Engineer: The target is a YlxR domain-containing protein: MQQQKQKKIPVRRCVGCNAQRPKRELVRVVRSPEGEISIDLRGKAPGRGAYLCPSAACLAKARKAKRLERTFEVPIPGEIYERLTEEIQCAEQSAKEATEHGE

The starting antibody Fv is: VH: EVQLVQSGAEVKKPGASVKVSCKASGYTFTIFWLHWVRQAPGQGLEWIGGIATSDGDPVYRRKFQGRVTMTADTSTSTVYMELSSLRSEDTAVYYCARLTDLPLSFVWGQGTLVTVSS VL: DVQVTQSPSSLSASVGDRVTITCRSSQSPYYLYVDVEFSWYLHKPGKAPQLLIYETSNRASGVPDRFSGSGSGTDFTLTISSLQPEDFATYYCMQDDYSSRTFGQGTKVEIK

A model of the two together, with the target as the first chain:
Amino acid sequence: MQQQKQKKIPVRRCVGCNAQRPKRELVRVVRSPEGEISIDLRGKAPGRGAYLCPSAACLAKARKAKRLERTFEVPIPGEIYERLTEEIQCAEQSAKEATEHGE
Amino acid sequence: EVQLVQSGAEVKKPGASVKVSCKASGYTFTIFWLHWVRQAPGQGLEWIGGIATSDGDPVYRRKFQGRVTMTADTSTSTVYMELSSLRSEDTAVYYCARLTDLPLSFVWGQGTLVTVSS
Amino acid sequence: DVQVTQSPSSLSASVGDRVTITCRSSQSPYYLYVDVEFSWYLHKPGKAPQLLIYETSNRASGVPDRFSGSGSGTDFTLTISSLQPEDFATYYCMQDDYSSRTFGQGTKVEIK
């Protein structure tokens, strides 16, 4: 009982707001082996991943600070950021709708 | 066809500076970061830092902070590494490299020997 | 700064032997921007390092099937299933962590 309370849970640092959160509370942004950048909702896509709070606000902070560019070591065009924003917003909306309907 | 070609060997005295160049060819220079790695005689590889070639934003290993400056010149597709206040333990072969973990993106320069001796 | 401990420092082996090299990261797996990933390099005197494995387990283009990588958390392994004459070299692991890199100290694989 006591030892399970002391078990460390994997945490990551959001590249947007820099907050340390349990890994499962973050979404993964992945650069695939082919160089494609996307939101990895399942957390298992191959490639290099960075962690982000599941909010468009944190993506905007990461963009301003260029932390995804540092992580992936490639430039990221604005159209990719627009697509990632849409992916995060869709994920936020889908989770919200599931909560409202998952009675 | 992708190549990183470095400047020639240098001999320097303690306290001097050295500036090593790395000219990239065969690809769009601004896509990939370039990194510098060195190997002292009888020693392993040591990462020094890297630079975003698109905007010249460097990252340095803490050990080298304050002694190293990395720059990128997009007009010549060349990065530079300048190491100041040289010591004898800075004697090494210095490599520039693409170390981004995409397939087919890993390329190393031929290396530049820098010798620091009195 | 992250420390990477590579073992063994050297080994002697014969053609056909199975070789295992390990790296351990000092970095806590609990406070990272990214997952810990390792790459492995082969290095021969007078030549630039050659990539073998990236992102822990992916073989680089043209690298033979006898090379494999594995690991998670802080412990990572390179295995050469059947050593060939061209494999006698020094091997380095490298940890990749949010725009910085850390090499292990190397493992020299020598002919017995």

How does it sit?

Analyst: Light CDR1 lies along the target strand around Arg12, heavy CDR3 meets target Arg31, and both chains reach target Arg70 and Glu73. All structures and outcomes here are computed, not measured, and real binding may differ. Numbering is sequential along each chain; binder residues are marked heavy or light, and the rest are the target's.

Engineer: We begin with light valine 34 to serine and light glutamate 37 to glutamine. The valine rests on Gly49 and Ala50; the glutamate has no lasting contact. Is this bad news for binding?

Analyst: No, it's predicted good news, and this becomes the running best. Light Ser34 hydrogen-bonds through its backbone to Arg12, light Gln37 stays clear, and light Tyr33 gains Arg67. Serine may let the loop settle, though neither mutation is isolated.

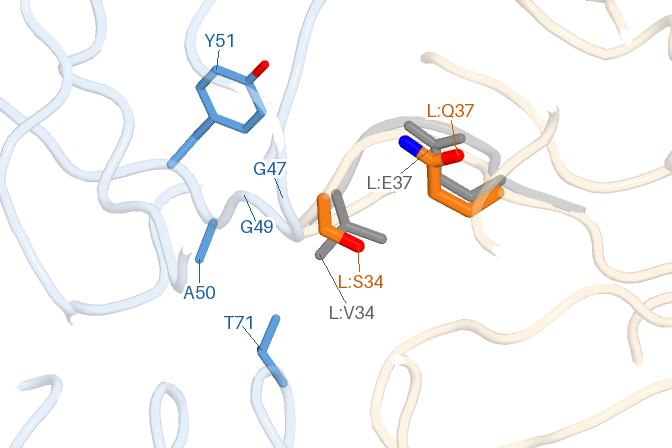
Light valine 34 to serine and glutamate 37 to glutamine near Gly49 and Ala50, with old side chains gray, new ones orange and target residues blue. These views use one predicted model apiece and draw its polar contacts as dashes; the text follows the consensus of the predictions, so the two can differ.

Engineer: Take light aspartate 35 to glutamate and light tyrosine 98 to tryptophan. The aspartate bonds to Arg12, Lys23 and Tyr51; the tyrosine touches Arg67, Arg70 and Thr71. Tighter or looser than the running best?

Analyst: Far looser, as modelled. Light Glu35 keeps Tyr51 but trades its salt bridges for Arg28, while light Trp98 retains only Thr71. Either larger side chain may fit poorly.

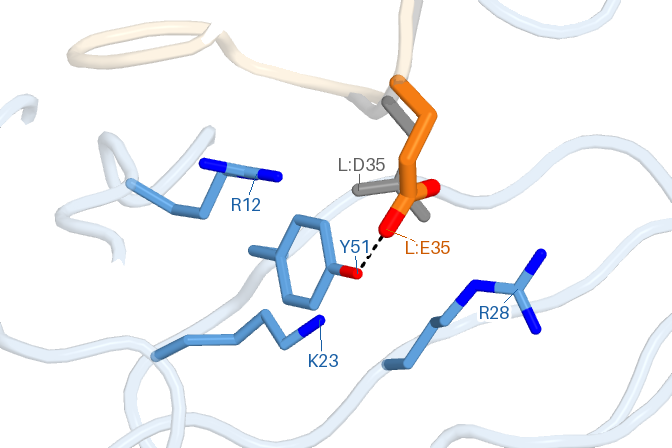
Light aspartate 35 to glutamate, with Arg12, Lys23, Arg28 and Tyr51.

Engineer: Suppose we have heavy histidine 35 to asparagine and light arginine 101 to lysine. Both originals bond to Glu73. Would the binder be poorer?

Analyst: Yes, much poorer in the prediction. Light Lys101 keeps the salt bridge, but heavy Asn35 loses the hydrogen bond. Glu73 probably needs well-placed partners as well as opposite charge.

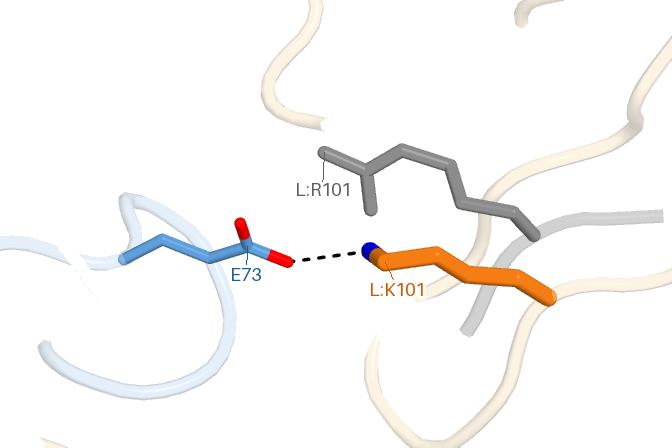
Light arginine 101 to lysine, beside Glu73.

Engineer: Consider light leucine 32 to lysine and light serine 34 to glycine, whose backbones bond to Arg13 and Arg12 respectively. Is that bad news?

Analyst: No, predicted binding hardly changes. Light Lys32 keeps the backbone bond despite nearing positive Arg12, while light Gly34 only brushes the target. Light position 32 seems to work through its backbone.

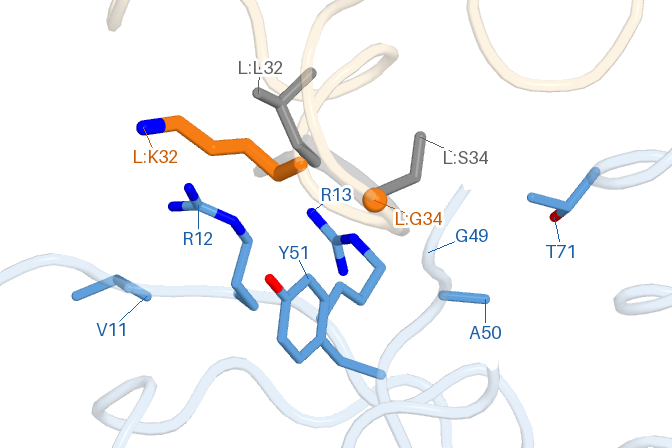
Light serine 34 to glycine and leucine 32 to lysine, near Arg12 and Arg13.

Engineer: Next come light tyrosine 30 to tryptophan and light leucine 32 to tyrosine. The originals contact Val11 and the Arg13 backbone respectively. Tighter or looser?

Analyst: Neither; computed affinity roughly matches the running best. Both contacts survive, and light Trp30 adds Lys8. Extra aromatic bulk apparently offers little here.

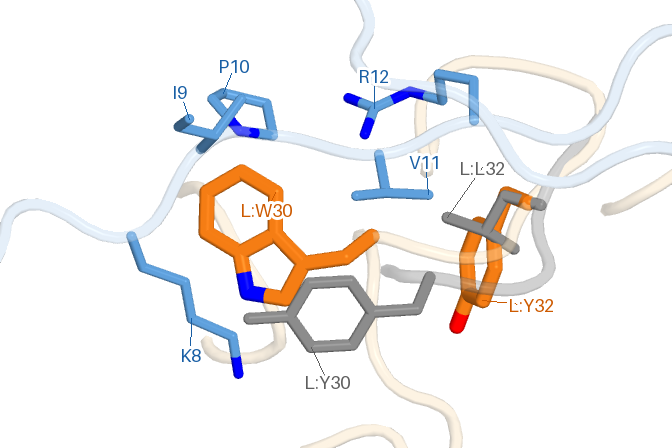
Light tyrosine 30 to tryptophan and leucine 32 to tyrosine, near Lys8 and Val11.

Engineer: Suppose the step is heavy leucine 102 to glycine and light proline 29 to glutamate. The leucine lies against Arg31 and Pro33; the proline's backbone bonds to Arg12. A poorer binder?

Analyst: No, it's expected to be about as good. Light Glu29 preserves the backbone bond. Heavy Gly102 loses its contacts and heavy Pro103 leaves Pro33, suggesting that this packing is dispensable.

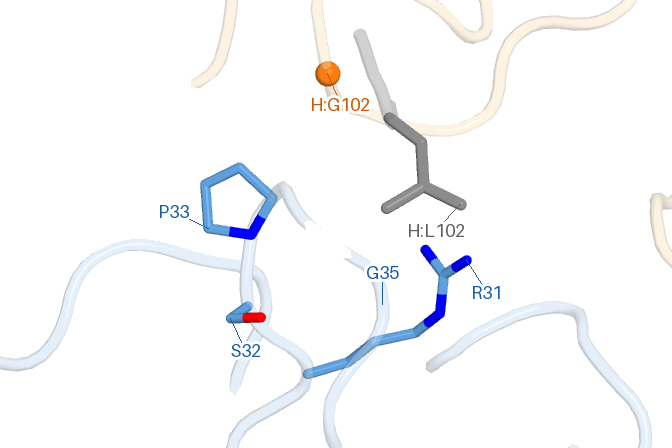
Heavy leucine 102 to glycine, by Arg31 and Pro33.

Engineer: What about light serine 34 to lysine and light tyrosine 98 to asparagine? The serine holds Arg12; the tyrosine covers Arg67, Arg70 and Thr71. Bad news?

Analyst: Yes, very bad for predicted binding. Light Lys34 approaches Arg48, and light Asn98 replaces ring packing with a hydrogen bond to Thr71. Repulsion between positive charges plausibly contributes.

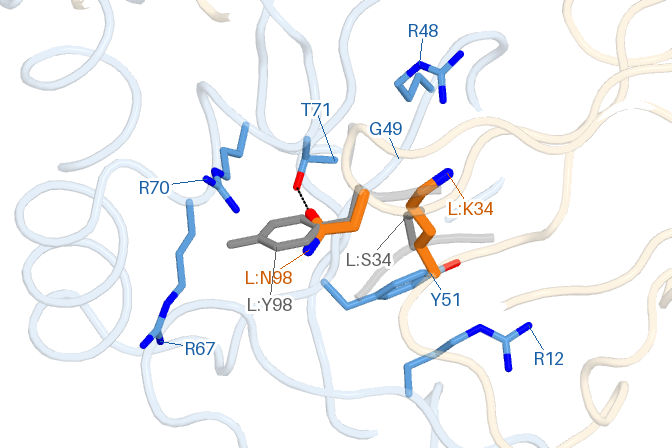
Light serine 34 to lysine and tyrosine 98 to asparagine, with Arg12, Arg48 and Thr71.

Engineer: Now heavy leucine 102 to glycine accompanies light tyrosine 31 to glutamate. The leucine meets Arg31 and Pro33, the tyrosine Gln20. Tighter or looser?

Analyst: Much looser, by prediction. Heavy Gly102 disengages, light Glu31 merely grazes Arg13 and Gln20, and heavy Asp101 loses its Arg31 salt bridge. The glycine is tolerated in its earlier pairing, so losing the ring is the likelier cause.

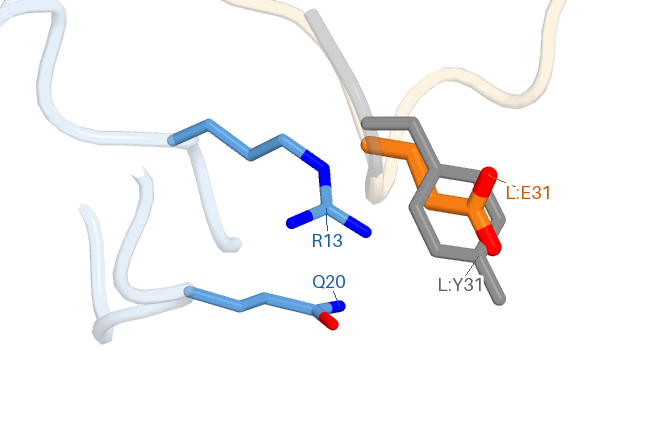
Light tyrosine 31 to glutamate, near Arg13 and Gln20.

Engineer: Suppose we take light glutamate 55 to tyrosine and light serine 99 to threonine. The glutamate pairs with Arg31 and touches Gly47; the serine bonds to Arg70's backbone. Would binding suffer?

Analyst: Yes, modelled binding weakens. Light Tyr55 leans on Gly47 and Arg48 without the salt bridge, and light Thr99 loses Arg70. Removing an acid from this basic patch is probably costly.

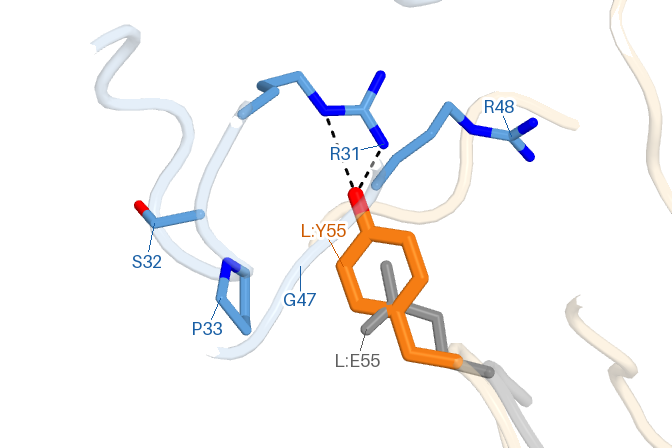
Light glutamate 55 to tyrosine, with Arg31, Gly47 and Arg48.

Engineer: Consider light tyrosine 30 to arginine and light tyrosine 98 to glycine. The former ring touches Val11, the latter Arg67, Arg70 and Thr71. Tighter or looser?

Analyst: Neither; expected affinity is similar. Light Arg30 reaches Gln20, and light Gly98 makes little contact. Light Asp35 gains a backbone bond to Gly49 and light Gln37 meets Arg48, perhaps compensating.

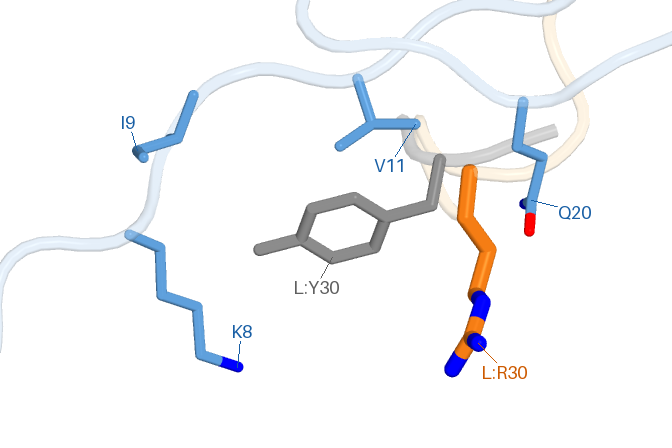
Light tyrosine 30 to arginine, near Val11 and Gln20.

Engineer: Take light tyrosine 31 to glutamate and light tyrosine 33 to phenylalanine. The first touches Gln20; the second nestles against Arg13, Cys14 and Val15 and hydrogen-bonds to Asn18, Arg67 and Tyr51. Is this bad news?

Analyst: Yes, predicted binding is worse. Light Glu31 scarcely engages, light Phe33 shifts to Gln20 and the Arg13 backbone, and neighbouring backbone bonds break. Together the mutations seem to displace the loop.

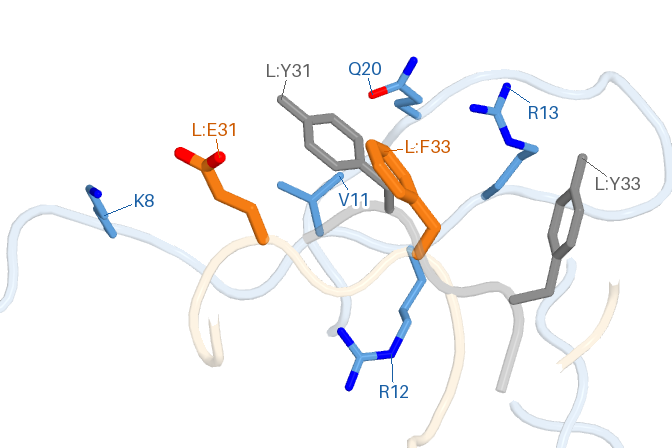
Light tyrosine 33 to phenylalanine and tyrosine 31 to glutamate near Arg13 and Gln20, with the old binder overlaid on the new pose.

Engineer: Suppose we have light serine 34 to phenylalanine and light aspartate 96 to asparagine. The serine bonds to Arg12, the aspartate to Arg48. A poorer binder?

Analyst: Yes, poorer as computed. Both replacements only skim those partners. The lost Arg48 salt bridge, a bulky ring disturbing the loop, or both could explain it.

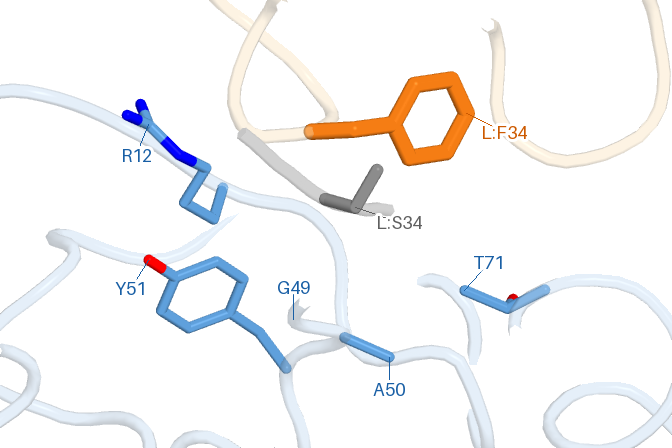
Light serine 34 to phenylalanine, by Arg12, Gly49 and Tyr51.

Engineer: Next are light tyrosine 30 to glutamate and light serine 99 to glycine. The tyrosine touches Val11; the serine bonds to Arg70's backbone. Bad news?

Analyst: No, good news for predicted binding, and both join the running best. Light Glu30 forms a salt bridge with Lys8, while light Gly99 only brushes Arg70 and Glu73. The charge pair is a plausible reason, though glycine's flexibility may contribute.

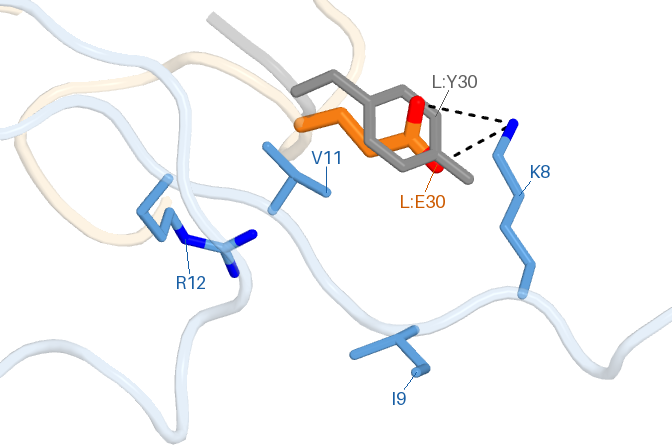
Light tyrosine 30 to glutamate, near Lys8 and Val11.

Engineer: From there, take heavy tryptophan 33 to tyrosine and light tyrosine 98 to methionine. The tryptophan lies on Arg70 and Glu73, the original tyrosine on Arg67 and Arg70. Tighter or looser?

Analyst: Looser, as modelled. Heavy Tyr33 keeps both contacts and bonds to Glu69's backbone; light Met98 retains only Arg67. Contacts elsewhere come and go, leaving no clear explanation.

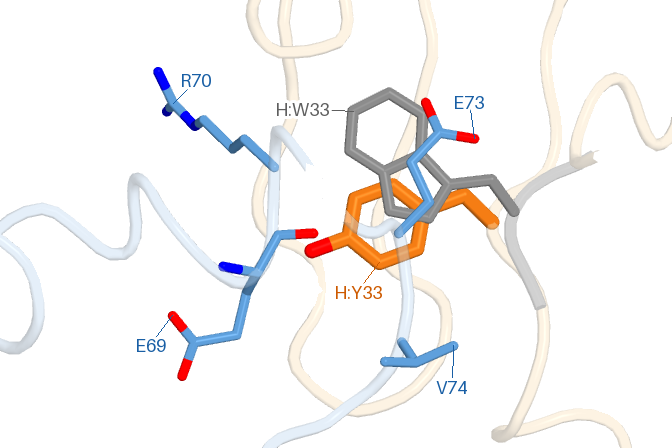
Heavy tryptophan 33 to tyrosine, with Glu69, Arg70 and Glu73.

Engineer: Suppose heavy tryptophan 33 to tyrosine comes with light tyrosine 33 to phenylalanine instead. The tryptophan covers Arg70 and Glu73; the light tyrosine sits against Arg13 through Val15, bonding to Asn18, Arg67 and Tyr51. Would binding be poorer?

Analyst: Yes, it's predicted to be. Heavy Tyr33 loses Arg70, and light Phe33 stays seated without the Asn18 and Arg67 hydrogen bonds. Both the larger ring and the hydroxyl may matter.

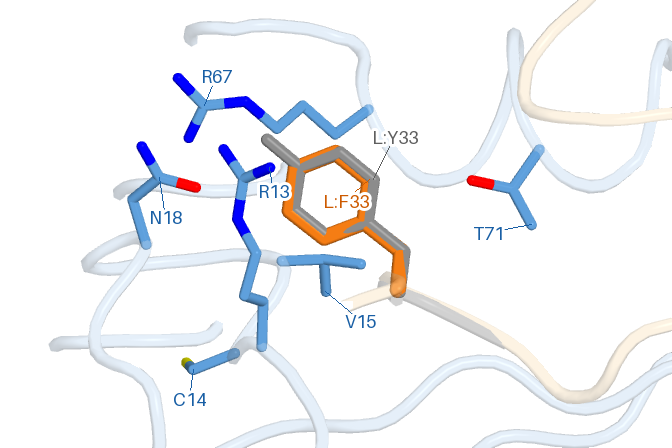
Light tyrosine 33 to phenylalanine, with Arg13, Asn18 and Arg67.

Engineer: Which design is best overall?

Analyst: The one carrying light Glu30, light Ser34, light Gln37 and light Gly99: VH: EVQLVQSGAEVKKPGASVKVSCKASGYTFTIFWLHWVRQAPGQGLEWIGGIATSDGDPVYRRKFQGRVTMTADTSTSTVYMELSSLRSEDTAVYYCARLTDLPLSFVWGQGTLVTVSS VL: DVQVTQSPSSLSASVGDRVTITCRSSQSPEYLYSDVQFSWYLHKPGKAPQLLIYETSNRASGVPDRFSGSGSGTDFTLTISSLQPEDFATYYCMQDDYGSRTFGQGTKVEIK

It is predicted to bind far better than the start, with moderate confidence in the interface.

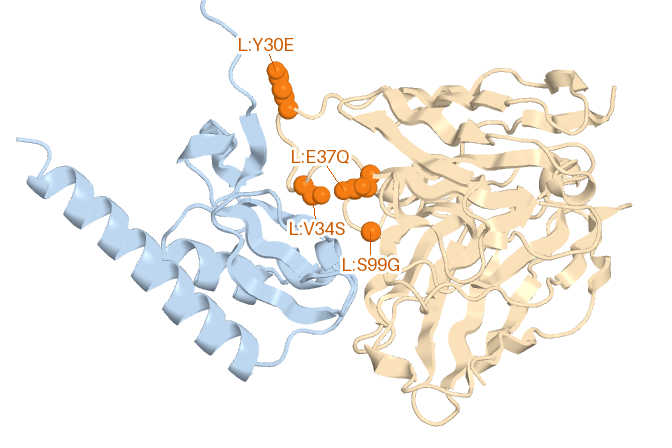
The final complex, with the target pale blue, the binder pale orange and mutated side chains as orange spheres.

Engineer: What does this target want from a binder?

Analyst: The predictions favor acids facing its basic residues: light Glu30 at Lys8, light Asp35 at Arg12 and Lys23, light Glu55 at Arg31, and light Asp96 at Arg48. They also favor tyrosines at light 31 and 33, a small residue at light 34, and heavy Trp33, heavy His35 and light Arg101 around Glu73. Light 32 and heavy 102 look more forgiving.

They discourage bulk or positive charge at light 34, lengthening light Asp35, and swapping light Tyr31 for an acid. Since the mutations come in pairs, each preference remains an inference.